The target is a STAS/SEC14 domain-containing protein from Gammaproteobacteria, possibly one domain of a longer chain. The site spans a helix face, a neighbouring strand and nearby loops, and mixes charged and nonpolar side chains.

Target sequence: MQTLEGESMFTVKQVGDNRLEVHLIGSVNRSEMDTALDVLIRASETMEQGTMLYIVKDFAVPELPALVSEIAKIPALLRAMHSFERIAVVADEAWVRKVSEIKGALMPSLEIKAFTPAEVEIAEQWLDALPIAS

The binder is an antibody Fv, with its heavy and light chains each numbered sequentially.

Starting design: VH: EVQLVESGGGLVQPGKSLKLSCEASGFKRKSGDMHWVRQAPGRGLESVAYISKDGSTTKYADAVKGRFTVSRDNAKNLLFLQMNILKSEDTAMYYCARPQGLREYWGQGTMVTVSS VL: DIQMTQSPSSLPASLGDRVTINCQASQDISHKLNWYQQKPGKAPKLLIYYANYLADGVPSRFSGSGSGRDSSFTISSLESEDIGSYYCQQDYSSLPTFGPGTKLEIK

The two are predicted to dock like this:
Amino acid sequence: MQTLEGESMFTVKQVGDNRLEVHLIGSVNRSEMDTALDVLIRASETMEQGTMLYIVKDFAVPELPALVSEIAKIPALLRAMHSFERIAVVADEAWVRKVSEIKGALMPSLEIKAFTPAEVEIAEQWLDALPIAS
Amino acid sequence: EVQLVESGGGLVQPGKSLKLSCEASGFKRKSGDMHWVRQAPGRGLESVAYISKDGSTTKYADAVKGRFTVSRDNAKNLLFLQMNILKSEDTAMYYCARPQGLREYWGQGTMVTVSS
Amino acid sequence: DIQMTQSPSSLPASLGDRVTINCQASQDISHKLNWYQQKPGKAPKLLIYYANYLADGVPSRFSGSGSGRDSSFTISSLESEDIGSYYCQQDYSSLPTFGPGTKLEIK
């Protein structure tokens, strides 16, 4: 955990009409994961051509039983991804490689790009470059 | 800017009908889930009706089932509440509301007074 | 319909006080409980989403907690602009229902 951040957290925050910021910091328990995923799913219902900045910091390897309990939310999460045009993932290099693998497999209409923590400003610029229909 | 504006309120006699409208403007999406919420003078908030963004799903509070009908015209960005067989207990300020992401927009309300 | 109760119905408090309002649902609603503030003559304003998420622009002195049937809302240090009525709302069903409200007043 970094000194400027709280303990572990999984949060979803709306930063603009079509921008979400999602933070996954440290090790997140099942209850926190369930709530944050429901918030994310609900928020995406009214998003159009959305962008997401997804920040992963000090991520502890999640316990497999906790991840399995979230499988029931996968269909709703996949529907929620249709509300987004670009997702920037800010994470360490190990997670950057994992995101690149997912990007190629899922959706041609959704751009997913990984960035290191030093590249946060570049990530934000990439999200902002998307023309948003008004 | 995003706005919701209700209209159609007024003074009406018991047993009569009134139709409320809510016009949405400034939203990037033409449609979203919509709610009607009312508040009797000096009283708390009460959900009245819900309609999904495509209009396929509607829900009503028990107190208004069979008397009120929610509908929408997405091409015109309009939400409606048809209120039939009005009763004195239907006297309230009526608001329309629309969630957008983690934000929620409300109109200013339109007052309905049911009195003989 | 899911019925909601709130306590207290009226809450006199002094500036700087820690204020807590409680809400109970007639059934388990998990974390799907919202909190609204309403000032006289104004439309309600969403403060807390899904038990403990702050809505956009809401000061950090506001917080919420709870799940299942019991939830609470806290103002850590009351300020004069916090006076008004507060409502919990279940967001578990497609027709949300509100609690009866709590009127927060300066004593």

All structures and outcomes here are computed predictions, and none has been checked by experiment.

Trial 1 substitutes Y to N at light position 50, in CDR-L2, where the ring lies against target D38, V39 and R42. The variant scores above the starting design and becomes the current lead. N50 hydrogen bonds to target R42, and heavy R29 gains a bond to target Q49, while light H31 loses its contacts with the helix. A small polar partner seems to suit the arginine better than a ring does.

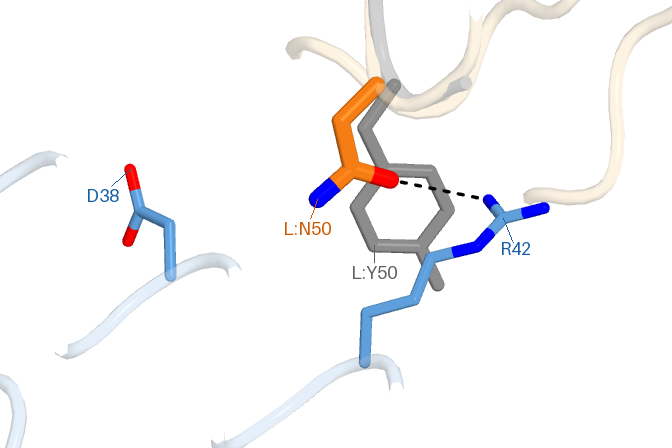
Y to N at light 50 beside target D38 and R42, with the old side chain gray, the new one orange and target residues blue. In every panel, a dashed line is a polar contact in that particular model; the description keeps to bonds found in a majority of the models.

Trial 2 changes G to K at heavy position 101, in CDR-H3, whose backbone hydrogen bonds to target T46. It scores far below the current lead, and the complex cannot be modelled reliably. Such a close backbone approach probably leaves little room for a side chain.

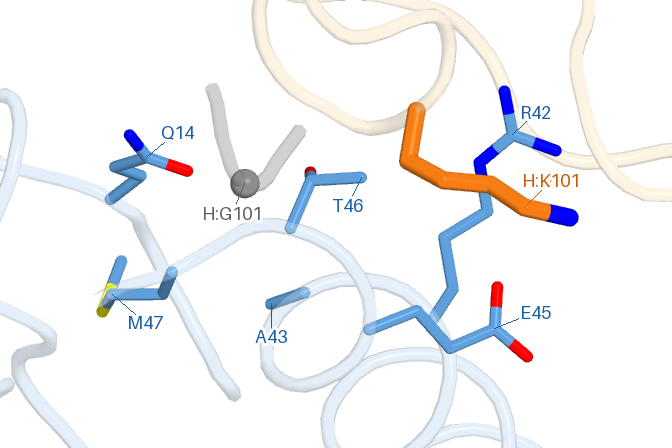
G to K at heavy 101, overlaid on the earlier pose near target R42, A43 and T46.

Trial 3 combines F to R at heavy position 27, Y to N at light position 49 and N to L at light position 50. F27 grazes target D17, framework residue Y49 rests on target R42, and N50 bonds to that arginine. Together they score below the current lead. The pose shifts, R27 finds no lasting partner, N49 only brushes R42, and L50 lies on target D38, V39 and R42 without the hydrogen bond. Weaker engagement of R42 is a plausible cause, though no substitution is isolated.

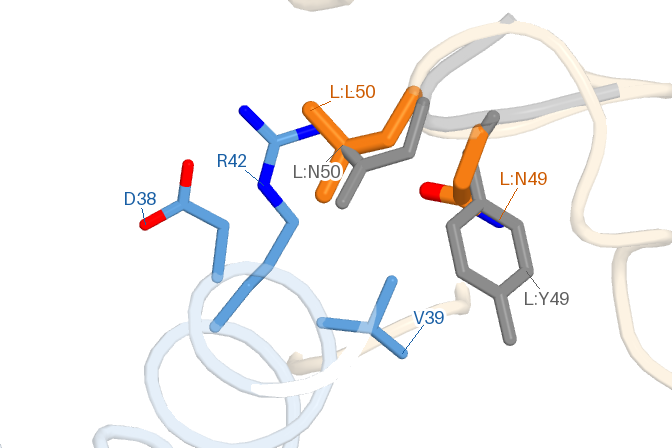
N to L at light 50 and Y to N at light 49, with target D38, V39 and R42.

Trial 4 makes three heavy substitutions: F to L at position 27, Q to L at position 100 and L to I at position 102. F27 skims target D17, Q100 bonds to target Q14 and D17, and L102 bonds through its backbone to Q14 while covering target V39, R42 and A43. The result scores far below the current lead, and no dependable pose emerges. Losing the amide at 100 or branching next to the backbone at 102 could each disturb CDR-H3.

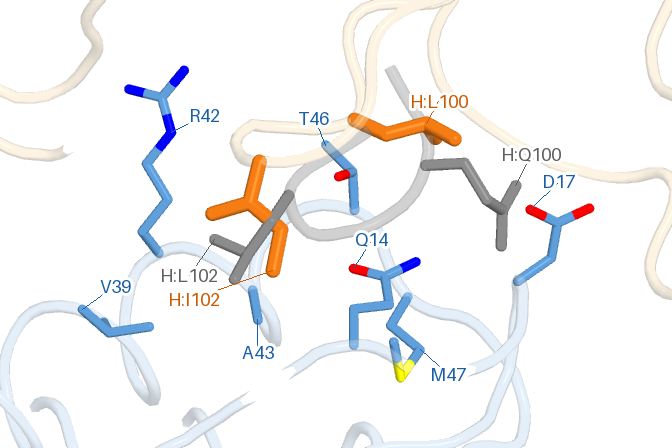
Q to L at heavy 100 and L to I at heavy 102, overlaid on the earlier pose near target Q14, D17 and V39.

Trial 5 pairs S to G at heavy position 31 with K to R at light position 32, both in first CDR loops. S31 has no persistent target contact, and K32 forms a salt bridge with target E45. The pair scores above the current lead and replaces it. G31 stays clear of the target, and R32 keeps the bridge despite lying near the like charge of target R42. Arginine may pair better with E45, or glycine may relax CDR-H1, but the contacts cannot decide.

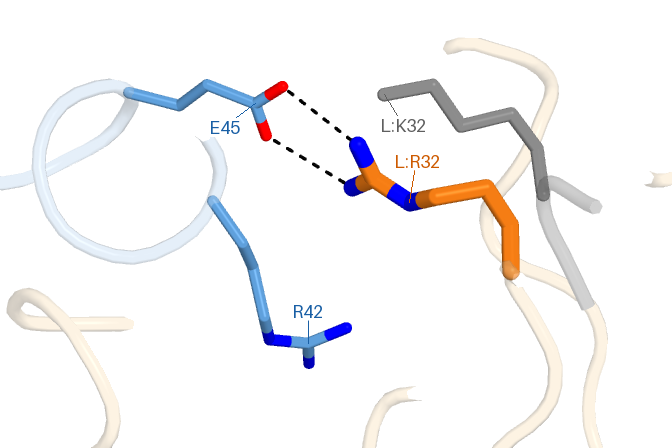
K to R at light 32, with target R42 and E45.

Trial 6 substitutes N to Y at light position 50, where the asparagine touches target V39 and bonds to target R42. This scores below the current lead. The restored tyrosine contacts and hydrogen bonds to target D38 instead. Read with trials 1 and 3, this suggests that a bond to R42 is the more useful role for this position.

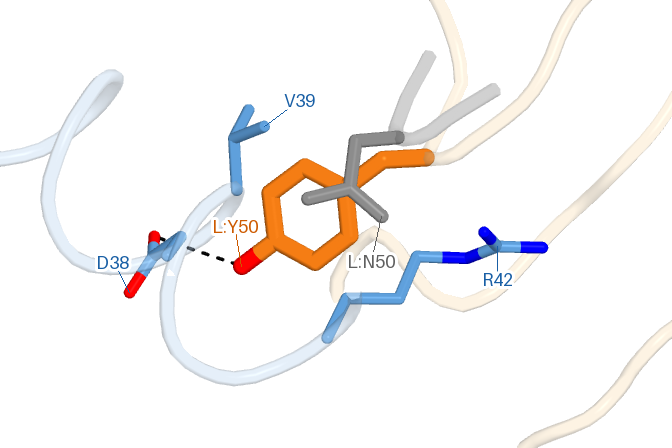
N to Y at light 50, with target D38, V39 and R42.

Trial 7 makes three light substitutions: N to S at position 34, Y to R at position 49 and Y to N at position 53. N34 bonds to target R42, Y49 leans on it, and Y53 covers target T35 and V39. Far below the current lead is where this variant scores, with its placement uncertain. It shortens a partner of R42, puts a positive charge nearby and removes a ring from the helix, any of which might be responsible.

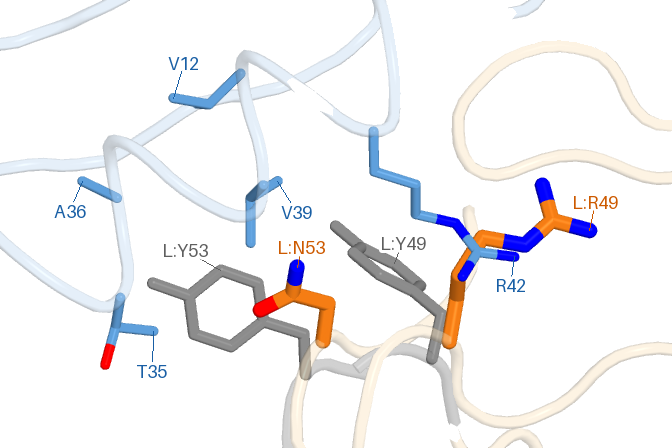
Y to N at light 53 and Y to R at light 49, overlaid on the earlier pose near target T35, V39 and R42.

Trial 8 changes G to P at heavy position 101 and L to I at heavy position 102. G101 makes backbone bonds to target T46, and L102 contacts target Q14, V39, R42 and A43. Their replacements score far below the current lead and yield no trustworthy pose. Proline lacks a backbone NH and restricts the loop, which may matter here, but the isoleucine could also contribute.

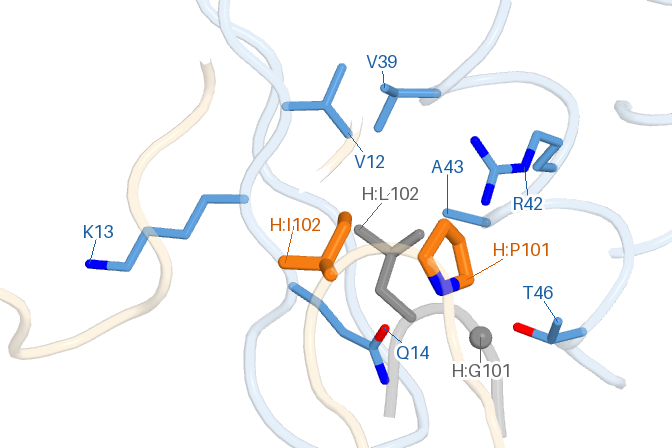
G to P at heavy 101 and L to I at heavy 102, with target Q14, V39, A43 and T46.

Trial 9 substitutes Y to M at light position 49, which sits against target R42, and Y to F at light position 53, which sits against target T35 and V39. The variant scores about level with the current lead and is not kept. M49 still contacts R42 and F53 still contacts V39, so nonpolar bulk may be enough at both positions. Heavy R103 trades its salt bridge with target D17 for a bond to the backbone of target Q14.

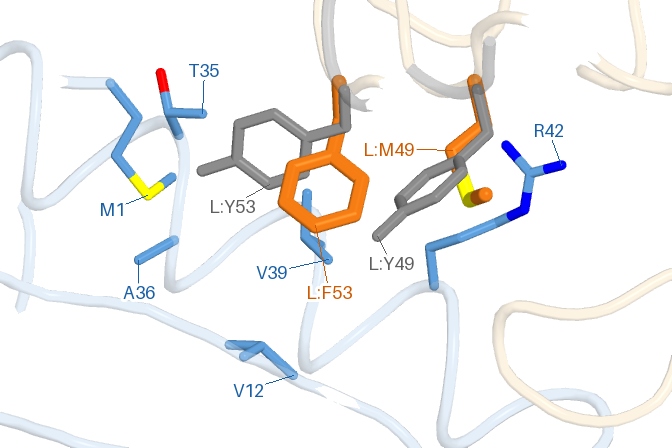
Y to M at light 49 and Y to F at light 53, with target T35, V39 and R42.

Trial 10 changes G to N at heavy position 32, a CDR-H1 residue at the fringe of target E48. It scores far below the current lead. N32 makes no stable target contact, yet the interface rearranges: heavy P99 leaves target T46 and heavy Q100 loses its backbone bond to target Q14, although new contacts form with R42 and T46. The added side chain may disturb the neighbouring CDR-H3.

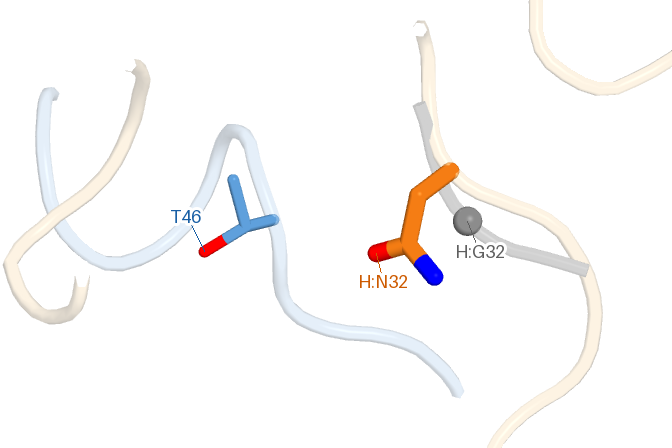
G to N at heavy 32, with target T46.

Trial 11 substitutes D to I at light position 91, in CDR-L3, where the aspartate forms a salt bridge with target R42. The design now scores far below the current lead. I91 hardly reaches R42 and heavy Q100 loses contacts with target Q14 and D17, while light R32 gains a bridge to target D38. An arginine enclosed by the binder probably needs the countercharge.

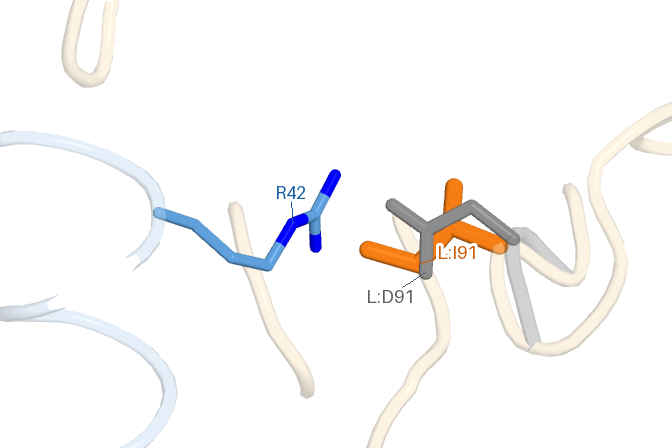
D to I at light 91, with target R42.

Trial 12 changes D to T at light position 56, a CDR-L2 residue that only just reaches target K13. It scores essentially even with the current lead, which stays. T56 has no consistent target contact, so this peripheral charge appears dispensable.

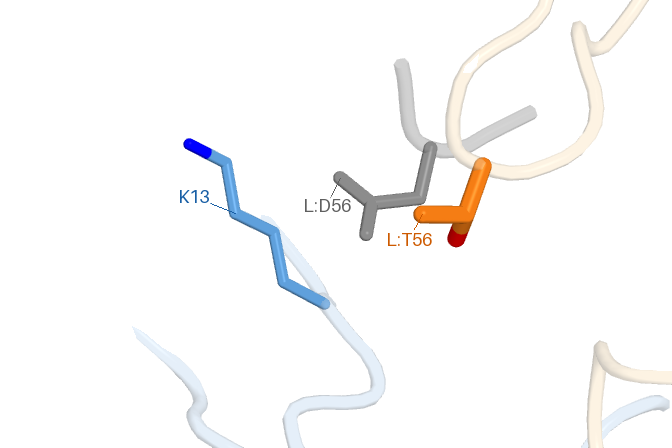
D to T at light 56, with target K13.

Trial 13 combines K to R at heavy position 30, H to N at light position 31 and N to I at light position 52. K30 has no regular target partner, while H31 and N52 lightly touch target D38 and T35 respectively. The combination scores above the current lead and is carried forward. R30 lies against target Q49 and bonds to it through its own backbone, and heavy R29 now bonds to the backbone of target L130 and P131. N31 remains marginal and I52 makes no lasting contact. The broader CDR-H1 footprint is the likeliest explanation, though the substitutions are not tested separately.

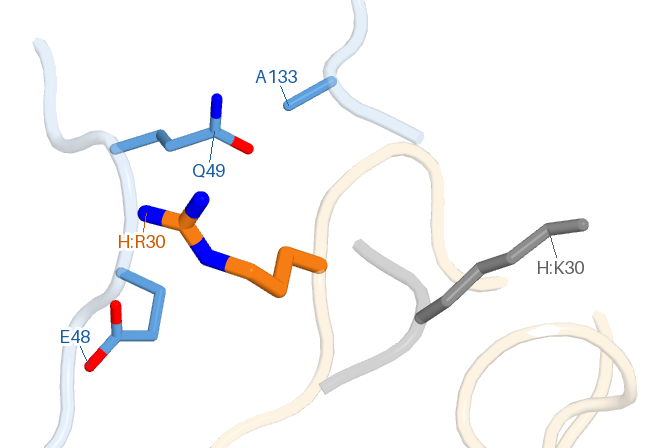
K to R at heavy 30, with target E48, Q49 and A133.

Trial 14 changes G to K at heavy position 32, which brushes target E48, and L to T at heavy position 102, which contacts target Q14, V39, R42 and A43. This scores far below the current lead. K32 bonds to the backbone of target T46, and T102 adds a bond to Q14 but loses V39. The extra hydrogen bonds apparently do not offset reduced nonpolar contact, crowding at position 32, or both.

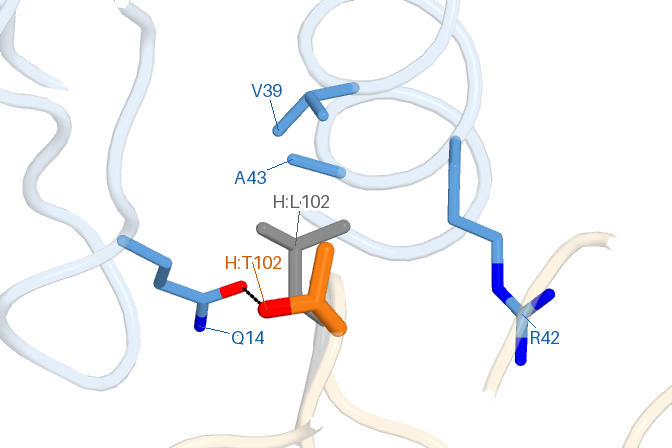
L to T at heavy 102, with target Q14, V39, R42 and A43.

The best design comes from trial 13 and scores far above the start, with a confidently predicted interface. It carries R30 and G31 on the heavy chain and N31, R32, N50 and I52 on the light chain.

Final design: VH: EVQLVESGGGLVQPGKSLKLSCEASGFKRRGGDMHWVRQAPGRGLESVAYISKDGSTTKYADAVKGRFTVSRDNAKNLLFLQMNILKSEDTAMYYCARPQGLREYWGQGTMVTVSS VL: DIQMTQSPSSLPASLGDRVTINCQASQDISNRLNWYQQKPGKAPKLLIYNAIYLADGVPSRFSGSGSGRDSSFTISSLESEDIGSYYCQQDYSSLPTFGPGTKLEIK

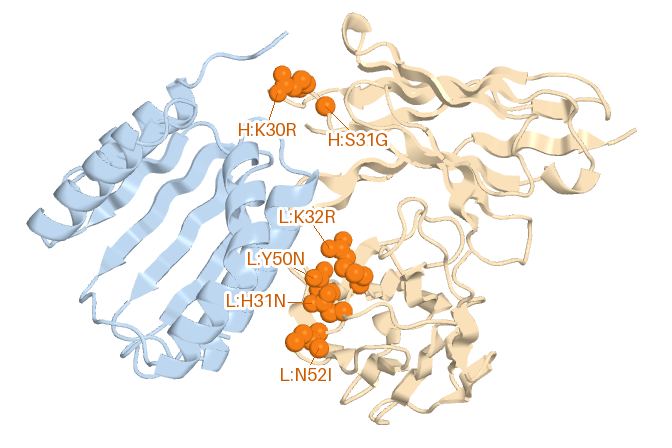
The final complex, with the target pale blue, the binder pale orange and the substituted side chains as orange spheres.

The predictions favor a binder that surrounds target R42 with an acid at light 91, small amides at light 34 and 50, and a bulky uncharged side chain at light 49. They also favor keeping CDR-H3 between the strand and helix, with heavy Q100 at target Q14 and D17, G101 against T46, and L102 over V39 and A43, although Q100 and L102 are only ever changed alongside other residues. Around this core, the preferred design has a ring at light 53 on target V39, a positive side chain at light 32 for target E45, and arginines at heavy 29 and 30 along the target's Q49 and L130 loops. Light 56 appears tolerant. The changes to avoid are adding side chains at heavy G32 or G101, removing the charge at light 91, and placing a large hydrophobic residue at light 50.